The starting design is a nanobody that sits with its CDR2, CDR3 and nearby framework against the C-terminal end of its target, an arsenate reductase from Pseudomonadota. Every structure and binding outcome here comes from computation, with nothing measured in the laboratory.

Target: MTSHITLYGLKNCDTMRKAGRWLTQAGLDWQLHDWRRDGVPAALLRELAGKLGWEKLLNRTSQTWRQLPEAERQALLQASGAEAQARALKLMQAHPALIRRPVLQLRTEKEGKTRFLLRFSPETYAEFFAGNNF

Starting design: QVQLVESGGGSVQAGGSLRLSCAASGSISNIEAMGWYRQAPGKQRELVAAINSNGRTWYADFVKGRFTISRDNAKNTVYLQMNSLKPEDTAVYYCKAWEPSDDGFEIIPHYWGQGTQVTVSS

Predicted starting complex, target first:
Amino acid sequence: MTSHITLYGLKNCDTMRKAGRWLTQAGLDWQLHDWRRDGVPAALLRELAGKLGWEKLLNRTSQTWRQLPEAERQALLQASGAEAQARALKLMQAHPALIRRPVLQLRTEKEGKTRFLLRFSPETYAEFFAGNNF
Amino acid sequence: QVQLVESGGGSVQAGGSLRLSCAASGSISNIEAMGWYRQAPGKQRELVAAINSNGRTWYADFVKGRFTISRDNAKNTVYLQMNSLKPEDTAVYYCKAWEPSDDGFEIIPHYWGQGTQVTVSS
Repeated sequence: MTSHITLYGLKNCDTMRKAGRWLTQAGLDWQLHDWRRDGVPAALLRELAGKLGWEKLLNRTSQTWRQLPEAERQALLQASGAEAQARALKLMQAHPALIRRPVLQLRTEKEGKTRFLLRFSPETYAEFFAGNNF
Repeated sequence: QVQLVESGGGSVQAGGSLRLSCAASGSISNIEAMGWYRQAPGKQRELVAAINSNGRTWYADFVKGRFTISRDNAKNTVYLQMNSLKPEDTAVYYCKAWEPSDDGFEIIPHYWGQGTQVTVSS
């Protein structure tokens, strides 16, 4: 296969269903990676945090965040730099609902490139795929 | 370094047609995609249609079937044929051009035209 499209997130989320529907209607083959069913690979999460910053990736408005022990939340909020990133990644691996969703991944074998897009809207998906010559 | 010049806007009665043009010039060798956006007063700018160098097109749901985007690569020009116009199509229409994403999430180089007014009276 010359390219792979993966949609990362939790399968029972409305925005995941909307993103999947858009991809299908655009005639694109794609796969779901459900964090709970398929796991949260540490290397993937580090790559996402490196490109986006952990602050964009971590959903602190979720019920899951509010239900964390206060000590865990404060340990992250008071940390900085590499320590903050490491703490955020550990939280997201333990609690996948903290990872903002969907995460769209496009991997092209011809160019050897992996590209990501965080969150769904029809406009940003159209721009992303048009700009990548799909 | 990329200049986009829109033309073809104007006033038309409901049910009428207009054809917008957007000519690209300058350092255009890396431009992969072009498209049309519109902004009505007090509203956010929204995608109308896009086309890439292979001629593949994308349309917003609200305009699909009435508008057709096309591209003349020899002239570096993109067109929007707008048929069956409605008063709610009244907006400033902007041309946009953009390059391929480099790593997905970050800023991709993109360029905007200055816009052309389309007014549809009932």

Numbering runs sequentially along each chain rather than following an antibody scheme. The binder's Tyr37, Lys96 and Trp98 converge on Glu127 in a target helix. In CDR2, Trp58 lies against a hydrophobic patch including the target's Trp22, Phe129 and Phe134, while Ser53 and Asn54 hydrogen-bond to its Asn133. In CDR3, Phe105 reaches the target strand around Phe116. Each mutant is compared with the reference, the best design so far, and all replacements are in the binder.

How would binding shift if the binder took on Ser53 to Asn, Gly104 to Ser and Glu106 to Phe?

Result: It is predicted to weaken greatly. In the reference, Ser53 hydrogen-bonds to the target's Asn133, Gly104 grazes the strand and Glu106 has no lasting contact. The mutant cannot be placed reliably, so the cause is unclear.

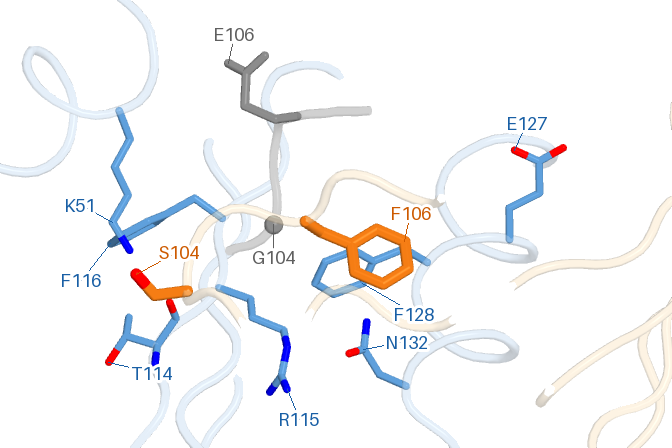
Gly104 to Ser and Glu106 to Phe, overlaid on the reference pose near the target's Arg115 and Phe116, with old side chains gray, new ones orange and target residues blue. In every panel, a dashed line is a polar contact in that particular model; the description keeps to bonds found in a majority of the models.

Estimate whether Ser53 to Ile, Phe105 to Trp and Glu106 to Gln together improve, impair or maintain binding.

Result: They likely impair it. Isoleucine lacks the hydroxyl that bonds to the target's Asn133, and tryptophan adds bulk where Phe105 meets the target's Leu52, Leu117 and Leu118. Either could matter, but the mutant's position is uncertain.

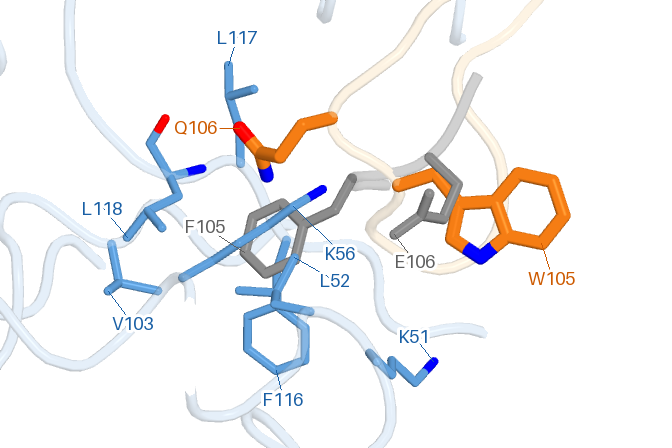
Phe105 to Trp and Glu106 to Gln, with the target's Leu52, Phe116 and Leu118.

Explain what Lys96 to Ala, Trp98 to Phe and Asp102 to Asn do to binding.

Result: They severely impair predicted binding. No dependable pose emerges. Alanine cannot keep Lys96's salt bridge to the target's Glu127, and phenylalanine lacks the ring NH with which Trp98 can bond to that residue's backbone. Asp102 only brushes the target.

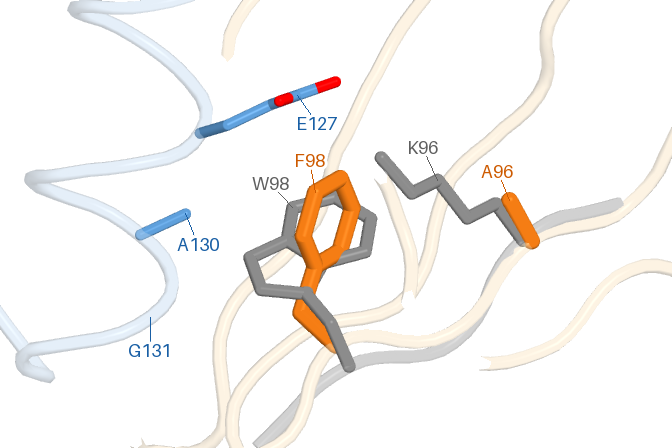
Trp98 to Phe and Lys96 to Ala, overlaid on the reference pose by the target's Glu127.

Assuming a mutant with Lys96 to Tyr, Ser101 to Thr and Gly104 to Asp were built, would it beat the reference?

Result: Probably not; it is predicted to fall far short. The charge partnering the target's Glu127 is again removed. Threonine may also disturb Ser101's hydrogen bonds to the target's Asn132 and Arg115, and aspartate may crowd the strand, though the model is too uncertain to tell.

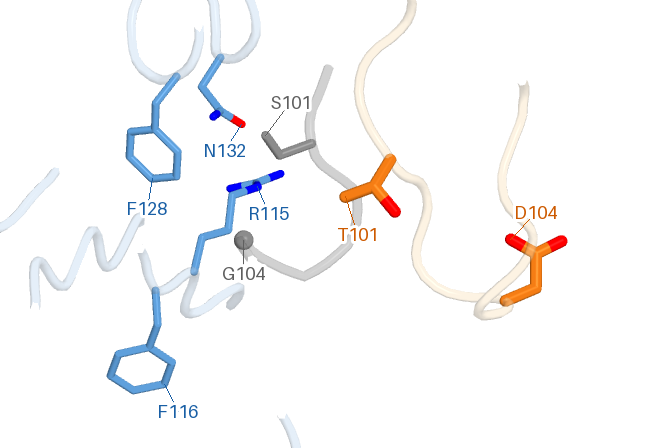
Ser101 to Thr and Gly104 to Asp, overlaid on the reference pose near the target's Arg115, Phe116 and Asn132.

Suppose someone swapped in Trp98 to Ser, Asp103 to Glu and Phe105 to Met. Would that be an upgrade?

Result: No, a large predicted downgrade, with no settled binding position. Serine is too small to reproduce Trp98's packing on the target's Glu127. Phe105's ring is lost too, and the lightly contacting Asp103 is lengthened, so the blame cannot be divided.

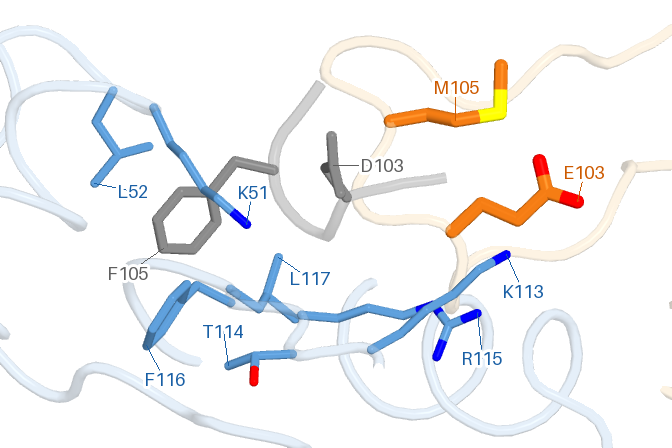
Phe105 to Met and Asp103 to Glu, overlaid on the reference pose near the target's Lys51, Leu52 and Phe116.

Would Ser101 to Tyr leave the binder binding any differently from the reference?

Result: Yes, it is expected to bind more weakly. Ser101 hydrogen-bonds to the target's Asn132 and, through its backbone, to Arg115. Tyrosine's placement is unreliable, but this lone replacement suggests that a large ring suits the spot poorly.

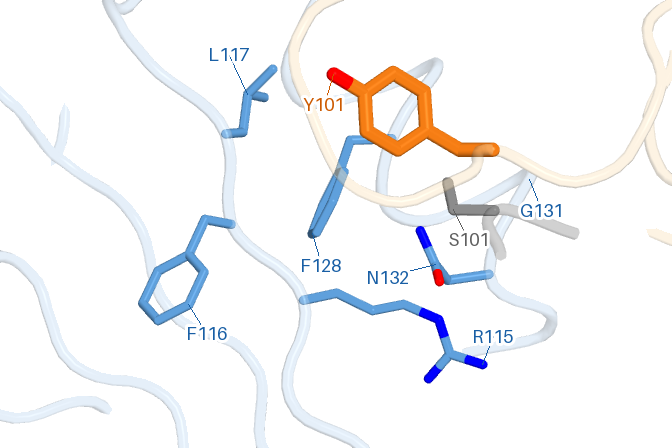
Ser101 to Tyr, with the target's Arg115, Phe128 and Asn132.

How would binding shift with Glu32 to Lys, Asn52 to Thr and Phe105 to Leu?

Result: It would likely weaken. In the reference, Glu32 in CDR1 rests on the target's Gly131 and Asn133, Asn52 on its Ala130, and Phe105 on its strand. Without a trustworthy pose, the charge reversal cannot be separated from the two changes of shape.

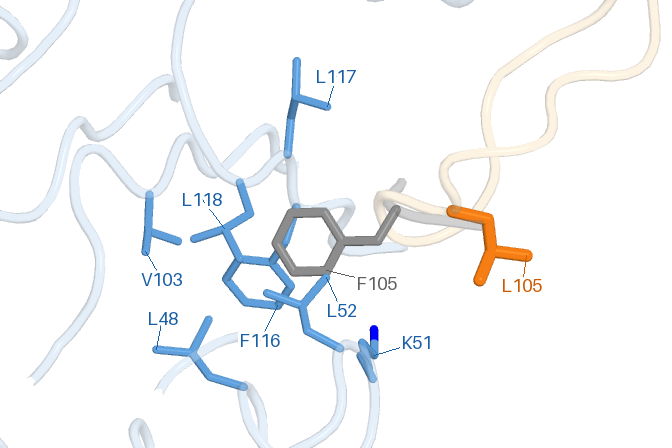
Phe105 to Leu, with the target's Leu52, Phe116 and Leu118.

Estimate whether Asn52 to Glu, Phe105 to Leu and Glu106 to Asp improve, impair or maintain binding.

Result: They likely impair it greatly. Glutamate puts a longer, charged side chain where Asn52 meets the target's nonpolar Ala130, which may be costly. The complex is poorly defined, however, and the CDR3 replacements could contribute.

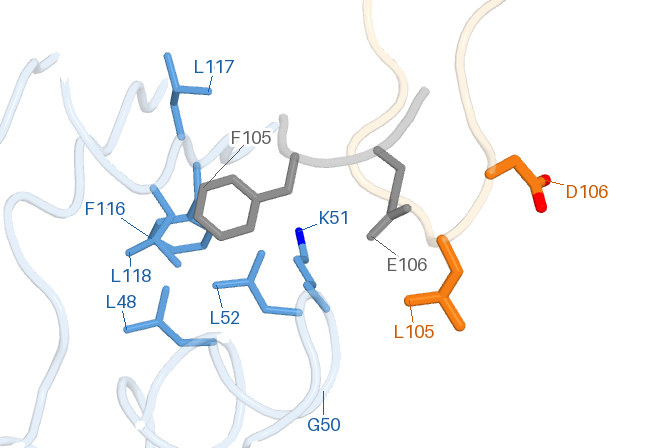
Phe105 to Leu and Glu106 to Asp, overlaid on the reference pose near the target's Lys51, Leu52 and Leu118.

Explain what Lys96 to Glu, Pro100 to Arg and Asp102 to Asn do to binding.

Result: They sharply reduce predicted binding. No convincing complex forms. An acid in place of Lys96 would be expected to repel the target's Glu127. Pro100 only skims the target, but losing its rigidity could also reshape CDR3.

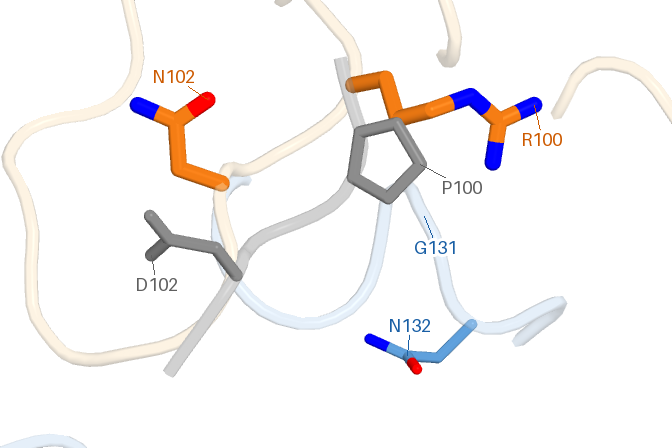
Pro100 to Arg and Asp102 to Asn, with the target's Gly131 and Asn132.

Assuming Glu32 to Lys were built on its own, would it beat the reference?

Result: Most likely, yes. Lys32 keeps the contact with the target's Gly131 but leaves Asn133. The binder's Asn54 switches to bonding with Asn133's backbone, and its Leu47 and Ser101 gain hydrogen bonds to the target's Glu123 and Arg115. Lysine forms no salt bridge, so the benefit may be indirect. The earlier loss involving Lys32 probably arose from its companions or the combination. This mutant becomes the reference.

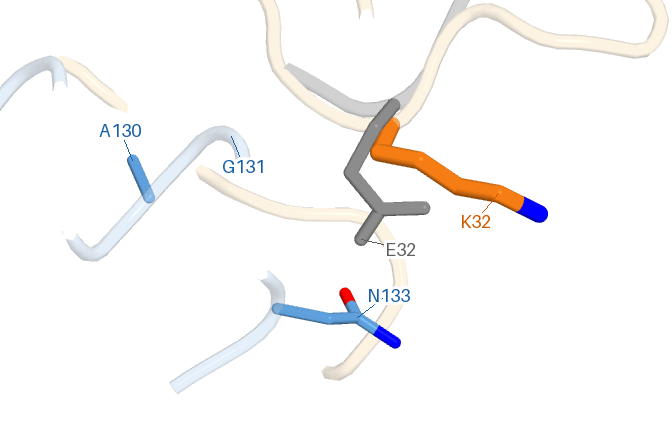
Glu32 to Lys, with the target's Ala130, Gly131 and Asn133.

Suppose someone swapped in Ala33 to Gly, Trp58 to Phe and Phe105 to Asn. Would that be an upgrade?

Result: Yes, a large predicted upgrade. Gly33 eases off the target's Ala130. Phe58 keeps tryptophan's contacts and adds the target's Ala26 and Phe129, suggesting that the smaller ring seats better. Phe105 only grazes the target in the Lys32 reference, whereas Asn105 lies against Leu117 and Leu118 and bonds to Leu118's backbone.

The binder's Gly104 and Asn52 also gain hydrogen bonds to the backbones of the target's Phe116 and Asn132, while Ser101 and Asn54 lose hydrogen bonds. No single replacement can be credited, and all three carry forward with Lys32 as the reference.

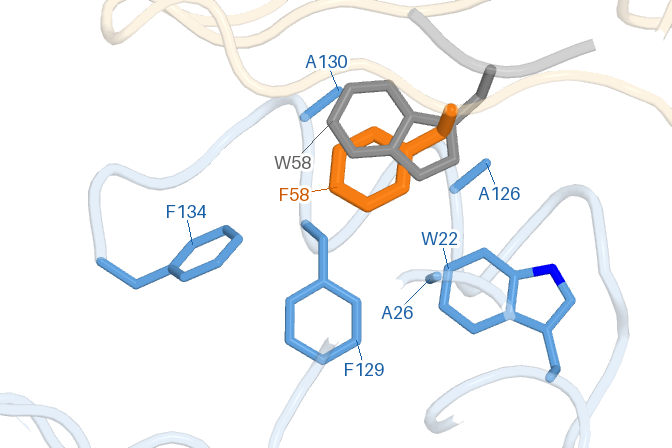
Trp58 to Phe, with the target's Trp22, Ala26, Phe129 and Phe134.

Would Gly33 to Ala, Asn54 to Asp and Ser101 to Asp leave the binder binding any differently?

Result: Yes, it is expected to bind far more weakly. Ala33 regains the target's Ala130 and Asp101 makes a backbone hydrogen bond to its Arg115, but Asp54 loses hold of Asn133. The binder's Asn52 and Asn105 also lose their bonds to the target backbone, which plausibly outweighs the gains.

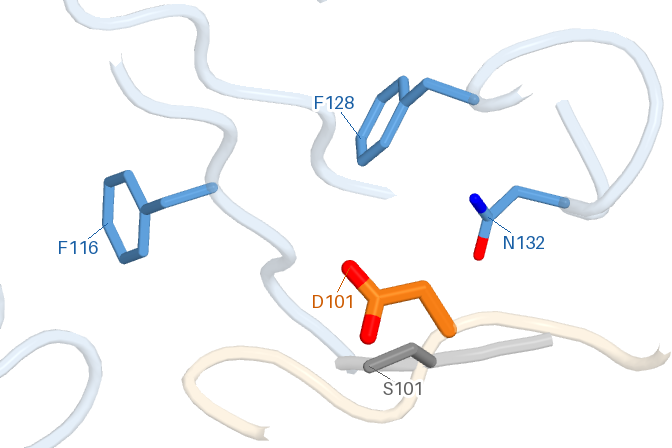
Ser101 to Asp, with the target's Phe116, Phe128 and Asn132.

How would binding shift if the binder took on Ile51 to Trp?

Result: It would likely weaken greatly. Both side chains merely brush the target's Ala130, so the extra bulk probably acts by shifting CDR2. The binder's Asn52 and Asn54 trade the target's Asn132 and Asn133 for the backbones of Phe129 and Phe134, and Phe58 yields its contact with the target's Ala126 to Leu47.

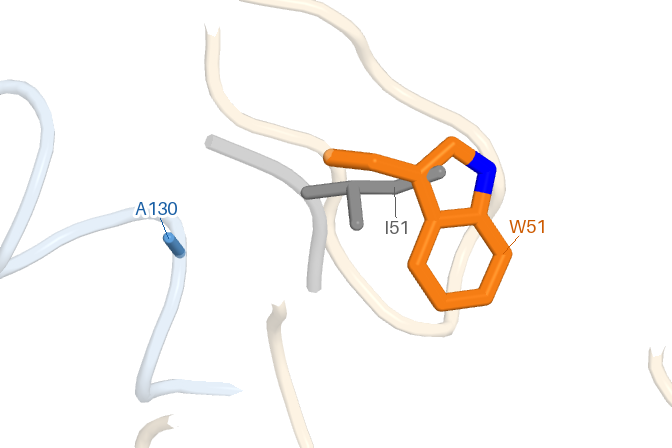
Ile51 to Trp, with the target's Ala130.

Estimate whether Ala50 to Phe improves, impairs or maintains binding.

Result: It likely impairs binding severely. Ala50 lightly touches the target's Ala126 and Ala130. The mutant has no reliable pose, perhaps because a ring cannot fit against this helix face.

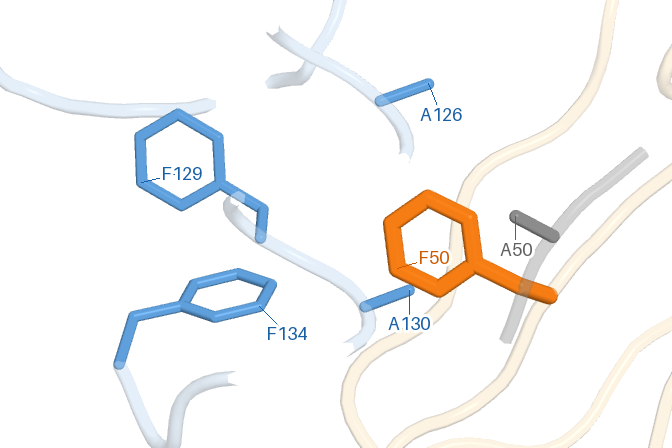
Ala50 to Phe, with the target's Ala126, Phe129 and Ala130.

Explain what Ala50 to Ser, Asn52 to Asp and Gly104 to Ile do to binding.

Result: They greatly impair predicted binding, leaving the docking uncertain. Serine adds polarity beside the target's Ala126 and Ala130. Aspartate lacks the amide with which Asn52 can donate to the target's Asn132 backbone, and branched isoleucine may disrupt Gly104's backbone pairing with the target's Phe116. Any of these could contribute.

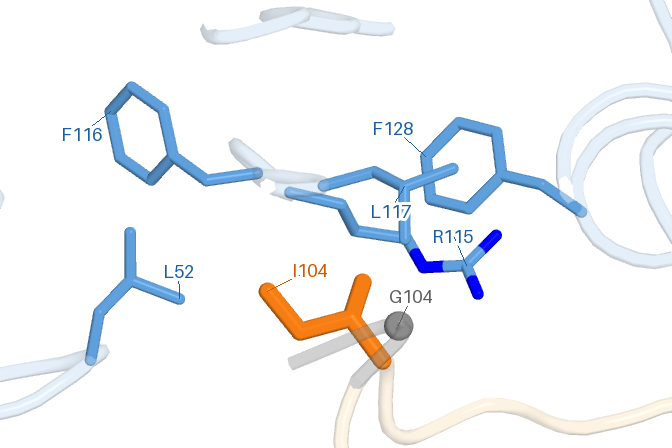
Gly104 to Ile, with the target's Leu52, Arg115 and Phe116.

The best design overall carries Glu32 to Lys, Ala33 to Gly, Trp58 to Phe and Phe105 to Asn. It is predicted to bind far better than the start, with a confidently modelled interface.

Final design: QVQLVESGGGSVQAGGSLRLSCAASGSISNIKGMGWYRQAPGKQRELVAAINSNGRTFYADFVKGRFTISRDNAKNTVYLQMNSLKPEDTAVYYCKAWEPSDDGNEIIPHYWGQGTQVTVSS

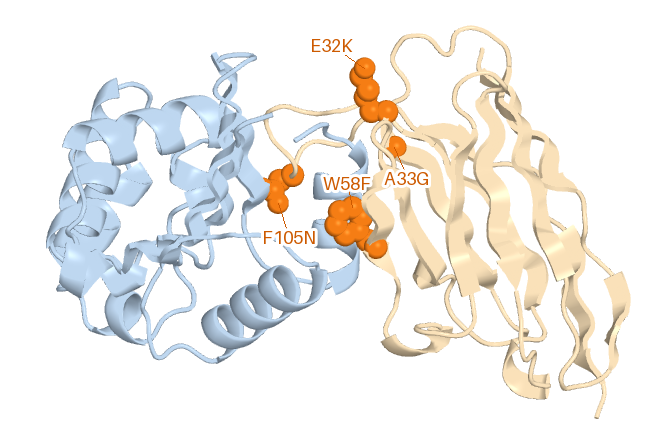
The final complex, with the target pale blue, the binder pale orange and side chains that differ from the start as orange spheres.

The predictions favor a binder that holds the target's Glu127 with a positive charge at position 96, a hydrogen-bonding Tyr37 and a broad Trp98. They favor an aromatic ring at 58 on the target's Trp22 and Phe129 patch, and neutral polar residues at 52 to 54 for its Asn132 and Asn133. Along the target strand, the favored CDR3 pairs with the backbone through Asp102, Gly104 and Asn105, while Asp103 forms a salt bridge with the target's Lys56. Lysine is preferred to glutamate at binder position 32, and glycine at 33 belongs to the best combination.

The predictions disfavor large rings at binder positions 50, 51 and 101, each tested alone. Replacing Asn52, Ser53, Lys96, Trp98 or Gly104 also looks risky, although that evidence comes only from combined replacements.